The starting design was a 93-residue minibinder that laid two helices across a largely loop-built surface of a thioredoxin-like fold domain-containing protein from Haloglomus irregulare. All structures and binding changes described here came from a computational model's assessment of predicted interfaces, and none was measured.

Target sequence: MLAGCTGDAGGGVSGGDGEPWALPGHPALAGLDGQPVISPEPGEAPALVVGFEDPSCISCQRSEQGPLQKLQSDHVAAGELTFVYRGLPITYPWGRPATQALESTDAAVREAGAGRDAPAFWGLKDHYYAEREAFSVDNVHERTEAYLASETDRDAAAVVEAAREKRHDDQVSVDTDAAERADAVATPTFFLFREGEFRTTITGAQSYDVFASALEL

Starting binder: MKKKKKEEKEALKAKQKARKKYKKQVKSLRSKMKNLMDELEDSDGDSDGDSDPDSDDIDEKKAKKVKRPKKKIDKLQEKITELHNTFKEQAQS

Co-folded model of the target and the binder:
């Protein structure tokens, strides 16, 4: 068998330290195949965080600009943690169009052959949080197009047109359905896993130490 | 023994009642948020209709009226988070 003989279990590594683990049947993990991921793939690192977030939510902004940055710089880069972003647009009306644009961007990078951690998706997500106060339902598409045109190599007009037409709304629904089954009633809600076991749920902008303790990082 | 089984049944009923109360509180807060969102979208359209050329104080009061619902929305979102964390802490102890 080629290099993909263990890929179905979420990893291509076996027999060494930090062996890949199979994703458990937790509802927060339903439908992950099409979701954006900061490498490594789910199950390849000892720890996994699945976050349900809303670009328009102030607590999501605070999490992303604080503890999540430290988790990414200290643990995702070291291969100790996988982070998955899932949309749950339940606060401001511009959150759902922004989430649809994120899904359209992810689809475009995948069609171009880029990995799930492609900068265009994650940069756009960060842009929504950095400029949260400036976004509204009246400007979300124009501002998204401007960002994608200036900061990425994507066809910004095509990506935004797909979002306006809701071509990827079924992927938004996969995420919101998973959130409902997992009882995620607020954003952000993070589901924490380690080595095949669900550890806890973290809701709101909590400290890095809460995440690191729950994940044994 | 019948006493232990009765105590377990009462504890389960209390946990179910607490969860139902918590879910009702979250629904109430979300309904308030939705009403504020609807008012915000309606006032955006009305704020452009220059039918009242009164003083700058009135325009500042209108601007504060639009900004105030956004602050309330953000605060309600934070209240939902606090309510959830309080409920989770009580359910685990």
């Amino acid at each position: 068998m080629l290099a993909g003989c263990t890929g179905d279990a979420g990893g291509g590594v076996s027999g060494g330290d930090g062996e890949p683990w199979a994703l458990p049947g937790h509802p927060a993990l339903a439908g992950l195949d099409g979701q954006p991921v900061i490498s490594p793939e789910p199950g390849e690192a000892p720890a996994l965080v699945v976050g349900f977030e809303d670009p328009s939510c102030i607590s999501c902004q605070r999490s992303e600009q604080g503890p999540l940055q430290k988790l990414q710089s200290d643990h995702v880069a070291a291969g100790e943690l996988t982070f998955v972003y899932r949309g749950l647009p339940i606060t401001y009306p511009w959150g759902r169009p922004a989430t649809q644009a994120l899904e359209s961007t992810d689809a475009a990078v995948r069609e171009a052959g880029a990995g799930r951690d492609a900068p265009a998706f994650w940069g756009l997500k960060d842009h929504y949080y950095a400029e949260r106060e400036a976004f509204s339902v009246d400007n979300v598409h124009e501002r998204t197009e401007a960002y994608l045109a200036s900061e990425t190599d994507r066809d910004a007009a095509a990506v935004v047109e797909a979002a306006r037409e809701k071509r990827h709304d079924d992927q938004v629904s996969v995420d919101t359905d998973a959130a409902e089954r997992a009882d995620a009633v607020a954003t952000p809600t993070f589901f924490l896993f380690r080595e095949g076991e669900f550890r806890t749920t973290i809701t709101g902008a909590q400290s890095y130490d809460v995440f690191a303790s729950a994940l044994e990082l | 023994m019948k006493k232990k089984k009765k105590e377990e049944k009462e504890a389960l009923k209390a946990k179910q009642k607490a969860r139902k109360k918590y879910k009702k509180q979250v629904k109430s807060l979300r309904s308030k948020m939705k009403n504020l969102m609807d008012e915000l979208e309606d006032s955006d359209g009305d704020s452009d209709g220059d039918s009242d050329p009164d003083s700058d104080d009135i325009d500042e009061k209108k601007a504060k009226k639009v900004k105030r619902p956004k602050k309330k929305i953000d605060k309600l979102q934070e209240k939902i988070t606090e309510l959830h964390n309080t409920f989770k802490e009580q359910a685990q102890s």

On the binder's first helix, Met37 lay against target Thr91, Tyr92 and Pro93, and Arg30 hydrogen-bonded to the backbone of target Val185. On the second, Lys70, Ile73 and Asp74 gathered around target Tyr92, while His84, Asn85 and Lys88 bonded to the target strand carrying Thr200 to Thr203. Each variant was made from the best design so far, called the working design, and compared with it.

The binder was first altered by p.Glu41Arg + p.Lys70Arg, and its predicted grip on the target loosened. Arg70 kept lysine's contacts with target Tyr92 and added hydrogen bonds to the backbone of target Glu133 and Phe135. Arg41, however, only grazed target Pro93, where glutamate had rested. The extra bonds did not yield a net gain, and neither substitution could be blamed alone.

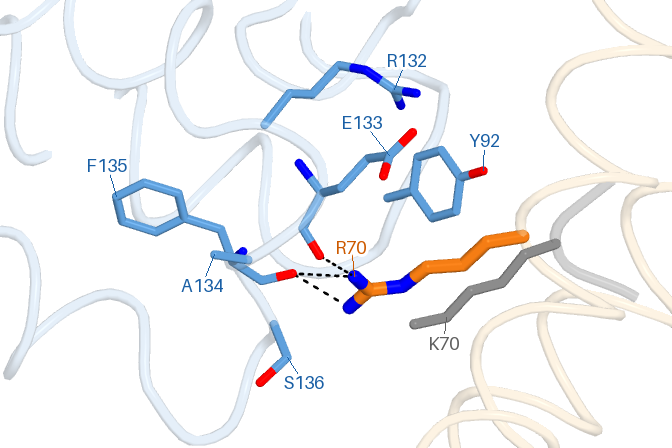
The p.Lys70Arg site beside target Tyr92, Glu133 and Phe135, with the old side chain gray, the new one orange and target residues blue. Here and below, any dashes link polar atoms that lie close in one sampled model; the text counts only contacts that most of the models share.

The substitution p.Arg30Ser strengthened the predicted interaction. Serine in the first helix kept the hydrogen bond to the backbone of target Val185 and also nestled against that residue. The pose shifted: binder Lys27 reached Val185 and Met37 reached target Ile90 and Arg96, while the second helix gave up contacts with target Thr187 and Thr203. The smaller side chain may have let the first helix settle closer. This became the working design.

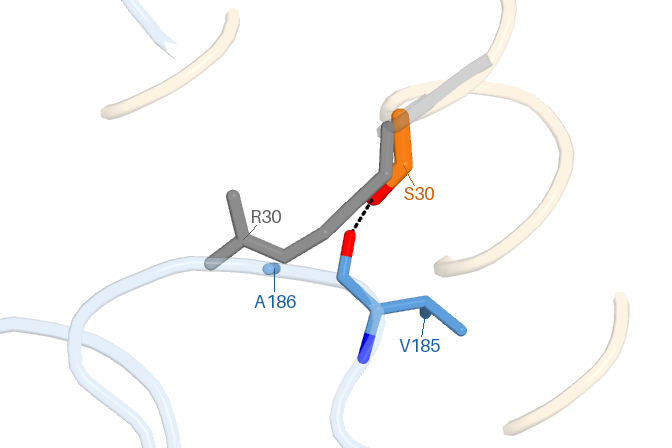
The p.Arg30Ser site near target Val185 and Ala186, with the old binder laid onto the new pose.

With p.Lys88Asp, the design ranked far below the working design in predicted binding. Lys88, late in the second helix, had hydrogen-bonded to target Thr200. Aspartate is shorter and oppositely charged, but the variant could not be placed reliably on the target, so no contacts were available to explain the drop.

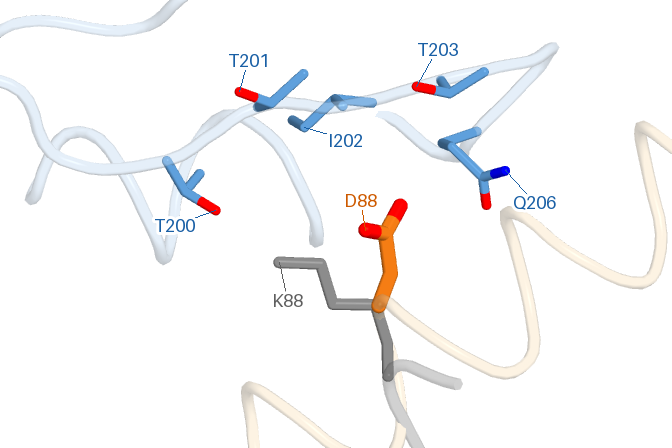
The p.Lys88Asp variant laid onto the earlier pose, near target Thr200 to Thr203 and Gln206.

The binder bearing p.Thr81Glu + p.His84Tyr was predicted to stick less well. Like threonine, Glu81 bonded to target Ser59 and the Ala205 backbone, but the backbone bond to target Gln206 disappeared. Tyr84 touched the same target residues as histidine had: Ile202, Thr203 and Gln206. Elsewhere, binder Tyr22 gained a bond to Thr203 and Gln77 left target Cys57. Burying a charge at position 81 may have been costly, though that substitution was not tried alone.

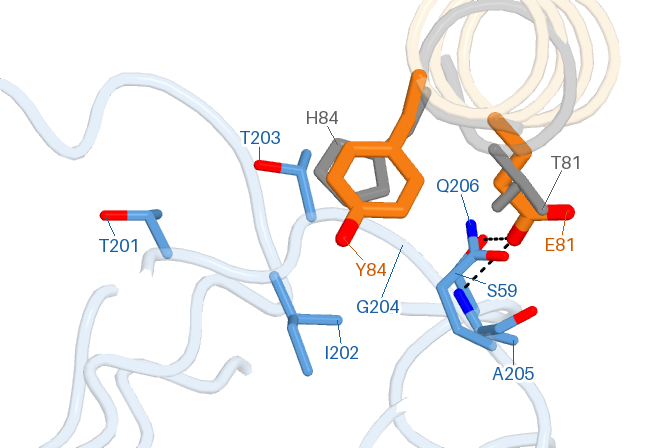
The p.Thr81Glu + p.His84Tyr sites against target Ser59 and Thr201 to Gln206.

On making p.Lys23Phe + p.Asp44Ser, computed affinity fell steeply. In the first helix, Lys23 had only brushed target Asp183, and Asp44 target Val137. The variant had no dependable pose, and such faint contacts did not account for so large a loss.

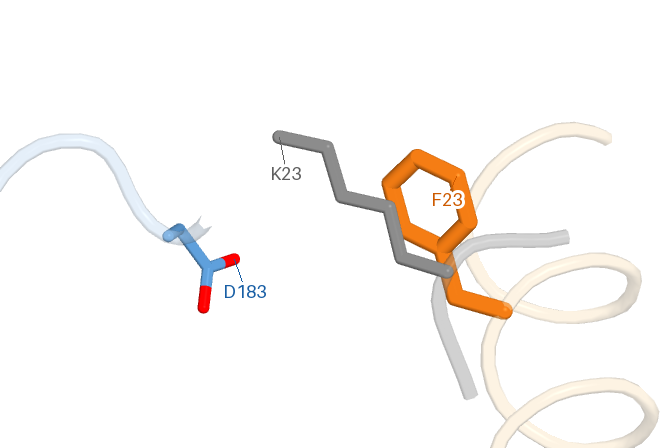
The p.Lys23Phe site near target Asp183, with the variant laid onto the earlier pose.

The pair p.Glu41Gln + p.Lys88Tyr was expected to leave the complex about as stable as before. Gln41 stayed against target Pro93 and replaced a salt bridge to target Arg96 with a hydrogen bond. Tyr88 lost lysine's bond to target Thr200 and found no lasting partner. Neither the salt bridge nor that bond appeared essential, and the working design was retained.

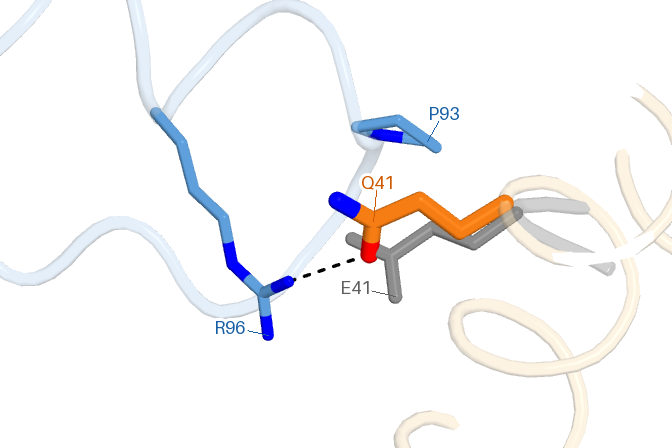
The p.Glu41Gln site beside target Pro93 and Arg96.

The second helix was altered by p.Gln77His + p.Thr81Ile, and the modelled grip tightened. Gln77 had touched target Cys57 and Ile58 and bonded to Thr91. In a shifted pose, His77 lay against target Thr91, Ala186 and Thr187, bonding to the Thr187 backbone. Ile81 traded threonine's hydrogen bonds around target Ser59, Ala205 and Gln206 for close contact with Thr203 and Gly204. Binder Val26 and Ile80 closed on target Val185 as Lys27 lost its contact and Ser30 its bond there, and Met33 met target Thr91. Better nonpolar packing plausibly outweighed the lost bonds, and both substitutions were carried forward.

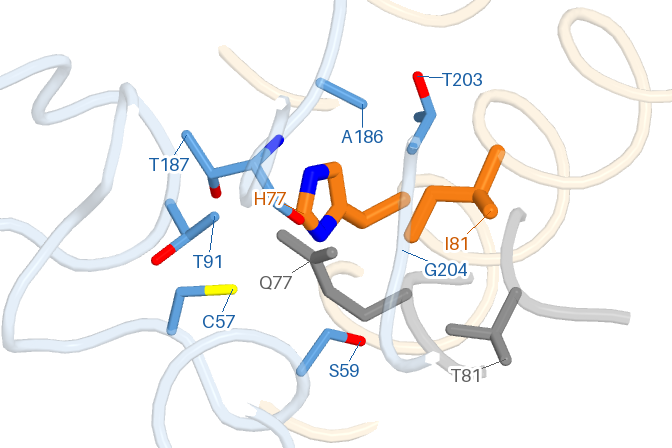
The p.Gln77His + p.Thr81Ile sites among target Thr91, Ala186, Thr187, Thr203 and Gly204.

The substitution p.Met37Ile greatly weakened the predicted interaction. Methionine had stretched from the first helix across target Ile90, Tyr92 and Pro93. Isoleucine touched only target Thr91, with which binder Ile73 lost contact, and a new backbone bond from binder Lys70 to Tyr92 did not compensate. Both side chains are hydrophobic, so the loop probably needed methionine's reach and flexibility, which the shorter, branched isoleucine lacks.

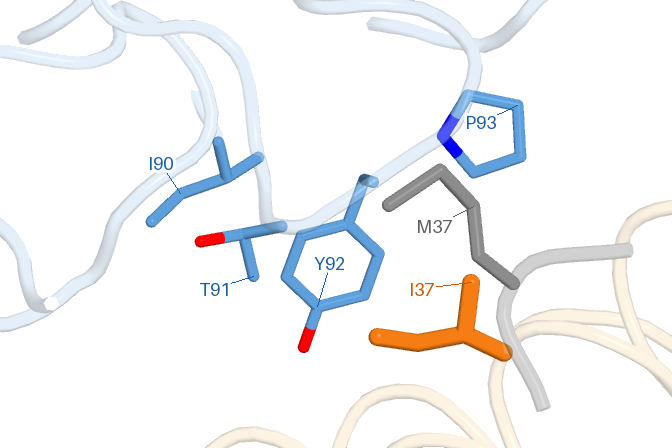
The p.Met37Ile site against target Ile90 to Pro93.

With p.Glu41Ala + p.Ile80Val, predicted binding ranked alongside that of the working design. Ala41 still met target Pro93 and Val80 still met target Val185, although binder Met33 slipped off target Thr91. Smaller side chains seemed sufficient at both sites but brought no advantage, and they were not kept.

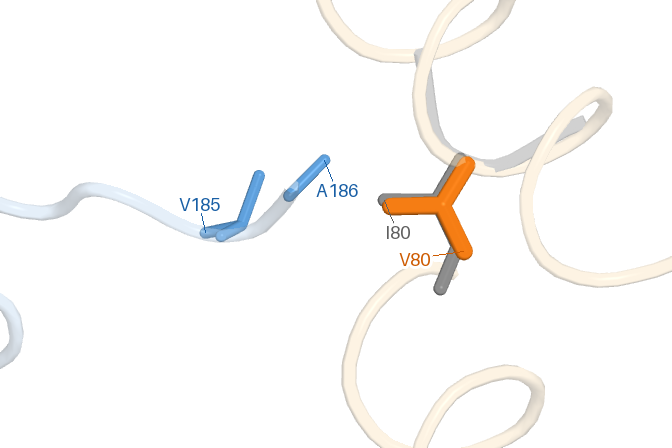
The p.Ile80Val site beside target Val185 and Ala186.

The binder bearing p.Asp44Glu + p.Gly45Leu was predicted to stick better. At the end of the first helix, Asp44 had touched target Val137 while sitting near the like charge of target Asp138. The longer Glu44 shed that pairing, lay along target Ser136 and Val137, and bonded to the Val137 backbone. Leu45 covered Val137 and Asp138, where glycine had offered almost nothing. Binder Leu40 also gained target Tyr92, while Met37 left Pro93. Less repulsion and more buried surface may both have helped, and the pair entered the working design.

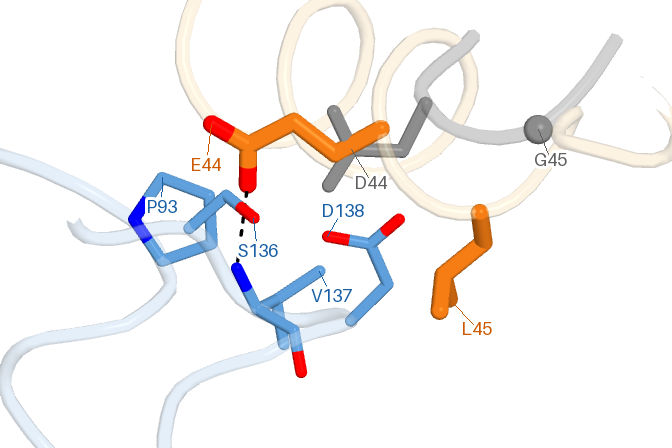
The p.Asp44Glu + p.Gly45Leu sites beside target Ser136, Val137 and Asp138.

On making p.Glu41Ala + p.Lys88Asp, computed affinity stayed roughly level, and the pair was not adopted. Ala41 maintained contact with target Pro93, while Asp88 forfeited lysine's bonds to target Thr200 and the Thr201 backbone. Aspartate had been very damaging here earlier, so its effect apparently depended on the rest of the binder, perhaps on the interface added since.

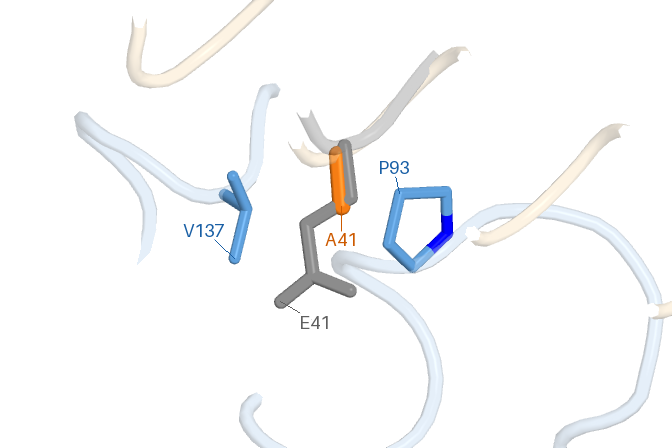
The p.Glu41Ala site near target Pro93 and Val137.

The pair p.Tyr22Glu + p.Lys88Leu was expected to weaken the complex severely. Binder Tyr22 had skimmed target Val185, whereas Glu22 made no persistent contact. The binder took a different pose, with Leu88 away from target Thr200 and Thr201 and only faintly touching Ser59, Ala186, Thr187, Thr203 and Gly204. Other variants had tolerated losing lysine's bonds, so that loss alone was an unlikely explanation.

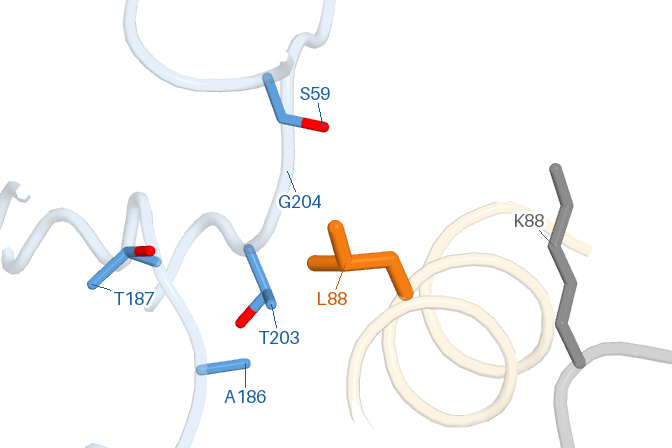
The p.Lys88Leu site near target Ser59, Thr187 and Thr203, with the old binder laid onto the new pose.

The binder was altered by p.Lys2Trp + p.Glu41Ala, and its predicted grip stayed much as it was. Position 2, at the start of the first helix, did not engage the target with either side chain. Ala41 again rested on target Pro93, and binder Met37 picked up Tyr92 and Pro93 without evident benefit. The working design stood.

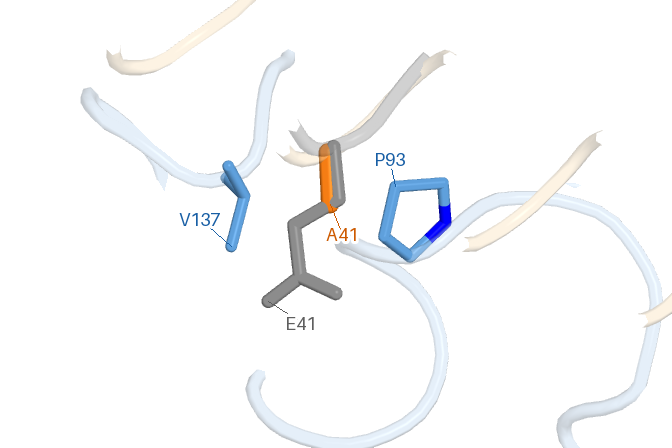
The p.Glu41Ala site with target Pro93 and Val137.

The substitution p.Glu44Met weakened the predicted interaction. Methionine still lay along target Ser136 and Val137 but did not make glutamate's bond to the Val137 backbone. Binder Leu40 also lost target Tyr92 and His84 lost target Val185, though Met37 regained Pro93. This single change suggested that glutamate's hydrogen-bonding tip mattered as well as its length.

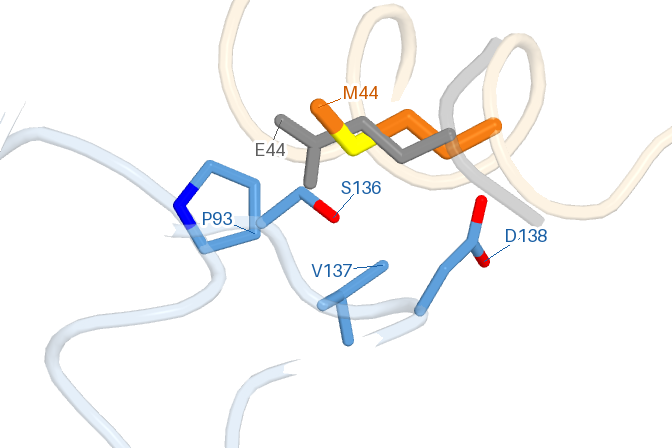
The p.Glu44Met site beside target Ser136, Val137 and Asp138.

With p.Glu44His + p.Asp74Leu, predicted binding ranked below that of the working design. His44 bonded to target Asp138 but abandoned Ser136 and Val137. In the second helix, Leu74 moved to target Ile58, giving up aspartate's packing and hydrogen bond with target Tyr92. Binder Leu40 and Leu45 lost Tyr92 and Val137 respectively, despite gains by Met37 and a salt bridge from binder Asp38 to target Arg96. Either substitution could have caused the decline.

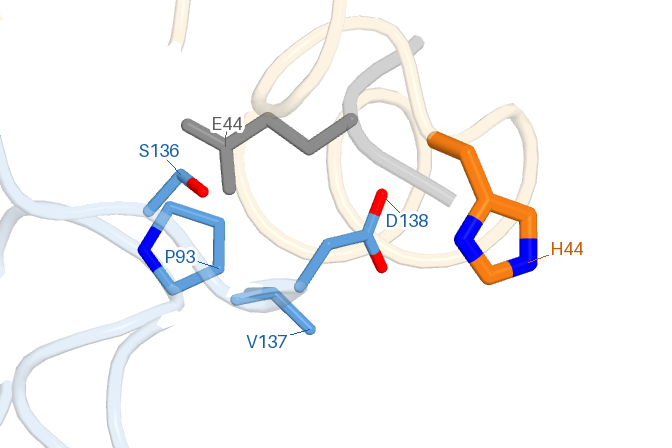
The p.Glu44His site near target Ser136, Val137 and Asp138.

The best design overall carried p.Arg30Ser + p.Asp44Glu + p.Gly45Leu + p.Gln77His + p.Thr81Ile. It ranked far above the start in predicted binding, with a confidently modelled interface.

Final binder: MKKKKKEEKEALKAKQKARKKYKKQVKSLSSKMKNLMDELEDSELDSDGDSDPDSDDIDEKKAKKVKRPKKKIDKLHEKIIELHNTFKEQAQS

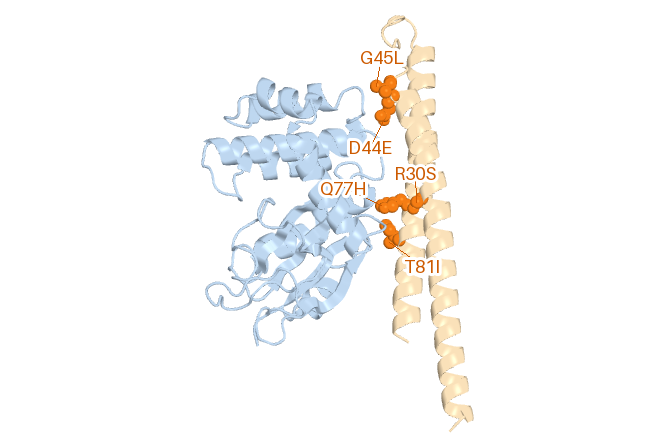
The final complex, with the target pale blue, the binder pale orange and side chains that differ from the start as orange spheres.

The predictions favored a binder that enclosed the target's Ile90 to Pro93 loop with a long, flexible Met37, supported by Met33, Leu40 and Ile73, with Asp74 bonding to target Tyr92. At target Ser136 to Asp138, they favored a hydrogen-bonding glutamate at binder position 44 beside a hydrophobic Leu45. Along the target's Val185 to Thr187 and Thr203 to Gly204 stretches, they preferred a small Ser30 and the combination of His77 with nonpolar Ile81, with Val26 and Ile80 covering Val185.

Binder position 41 accepted alanine or glutamine, while Lys88 was dispensable in some settings but risky to replace. The clearest substitutions to avoid were isoleucine at 37 and methionine at 44. Additional hydrogen bonds or salt bridges did not improve predicted binding in variants that also gave up packing on the target's loops.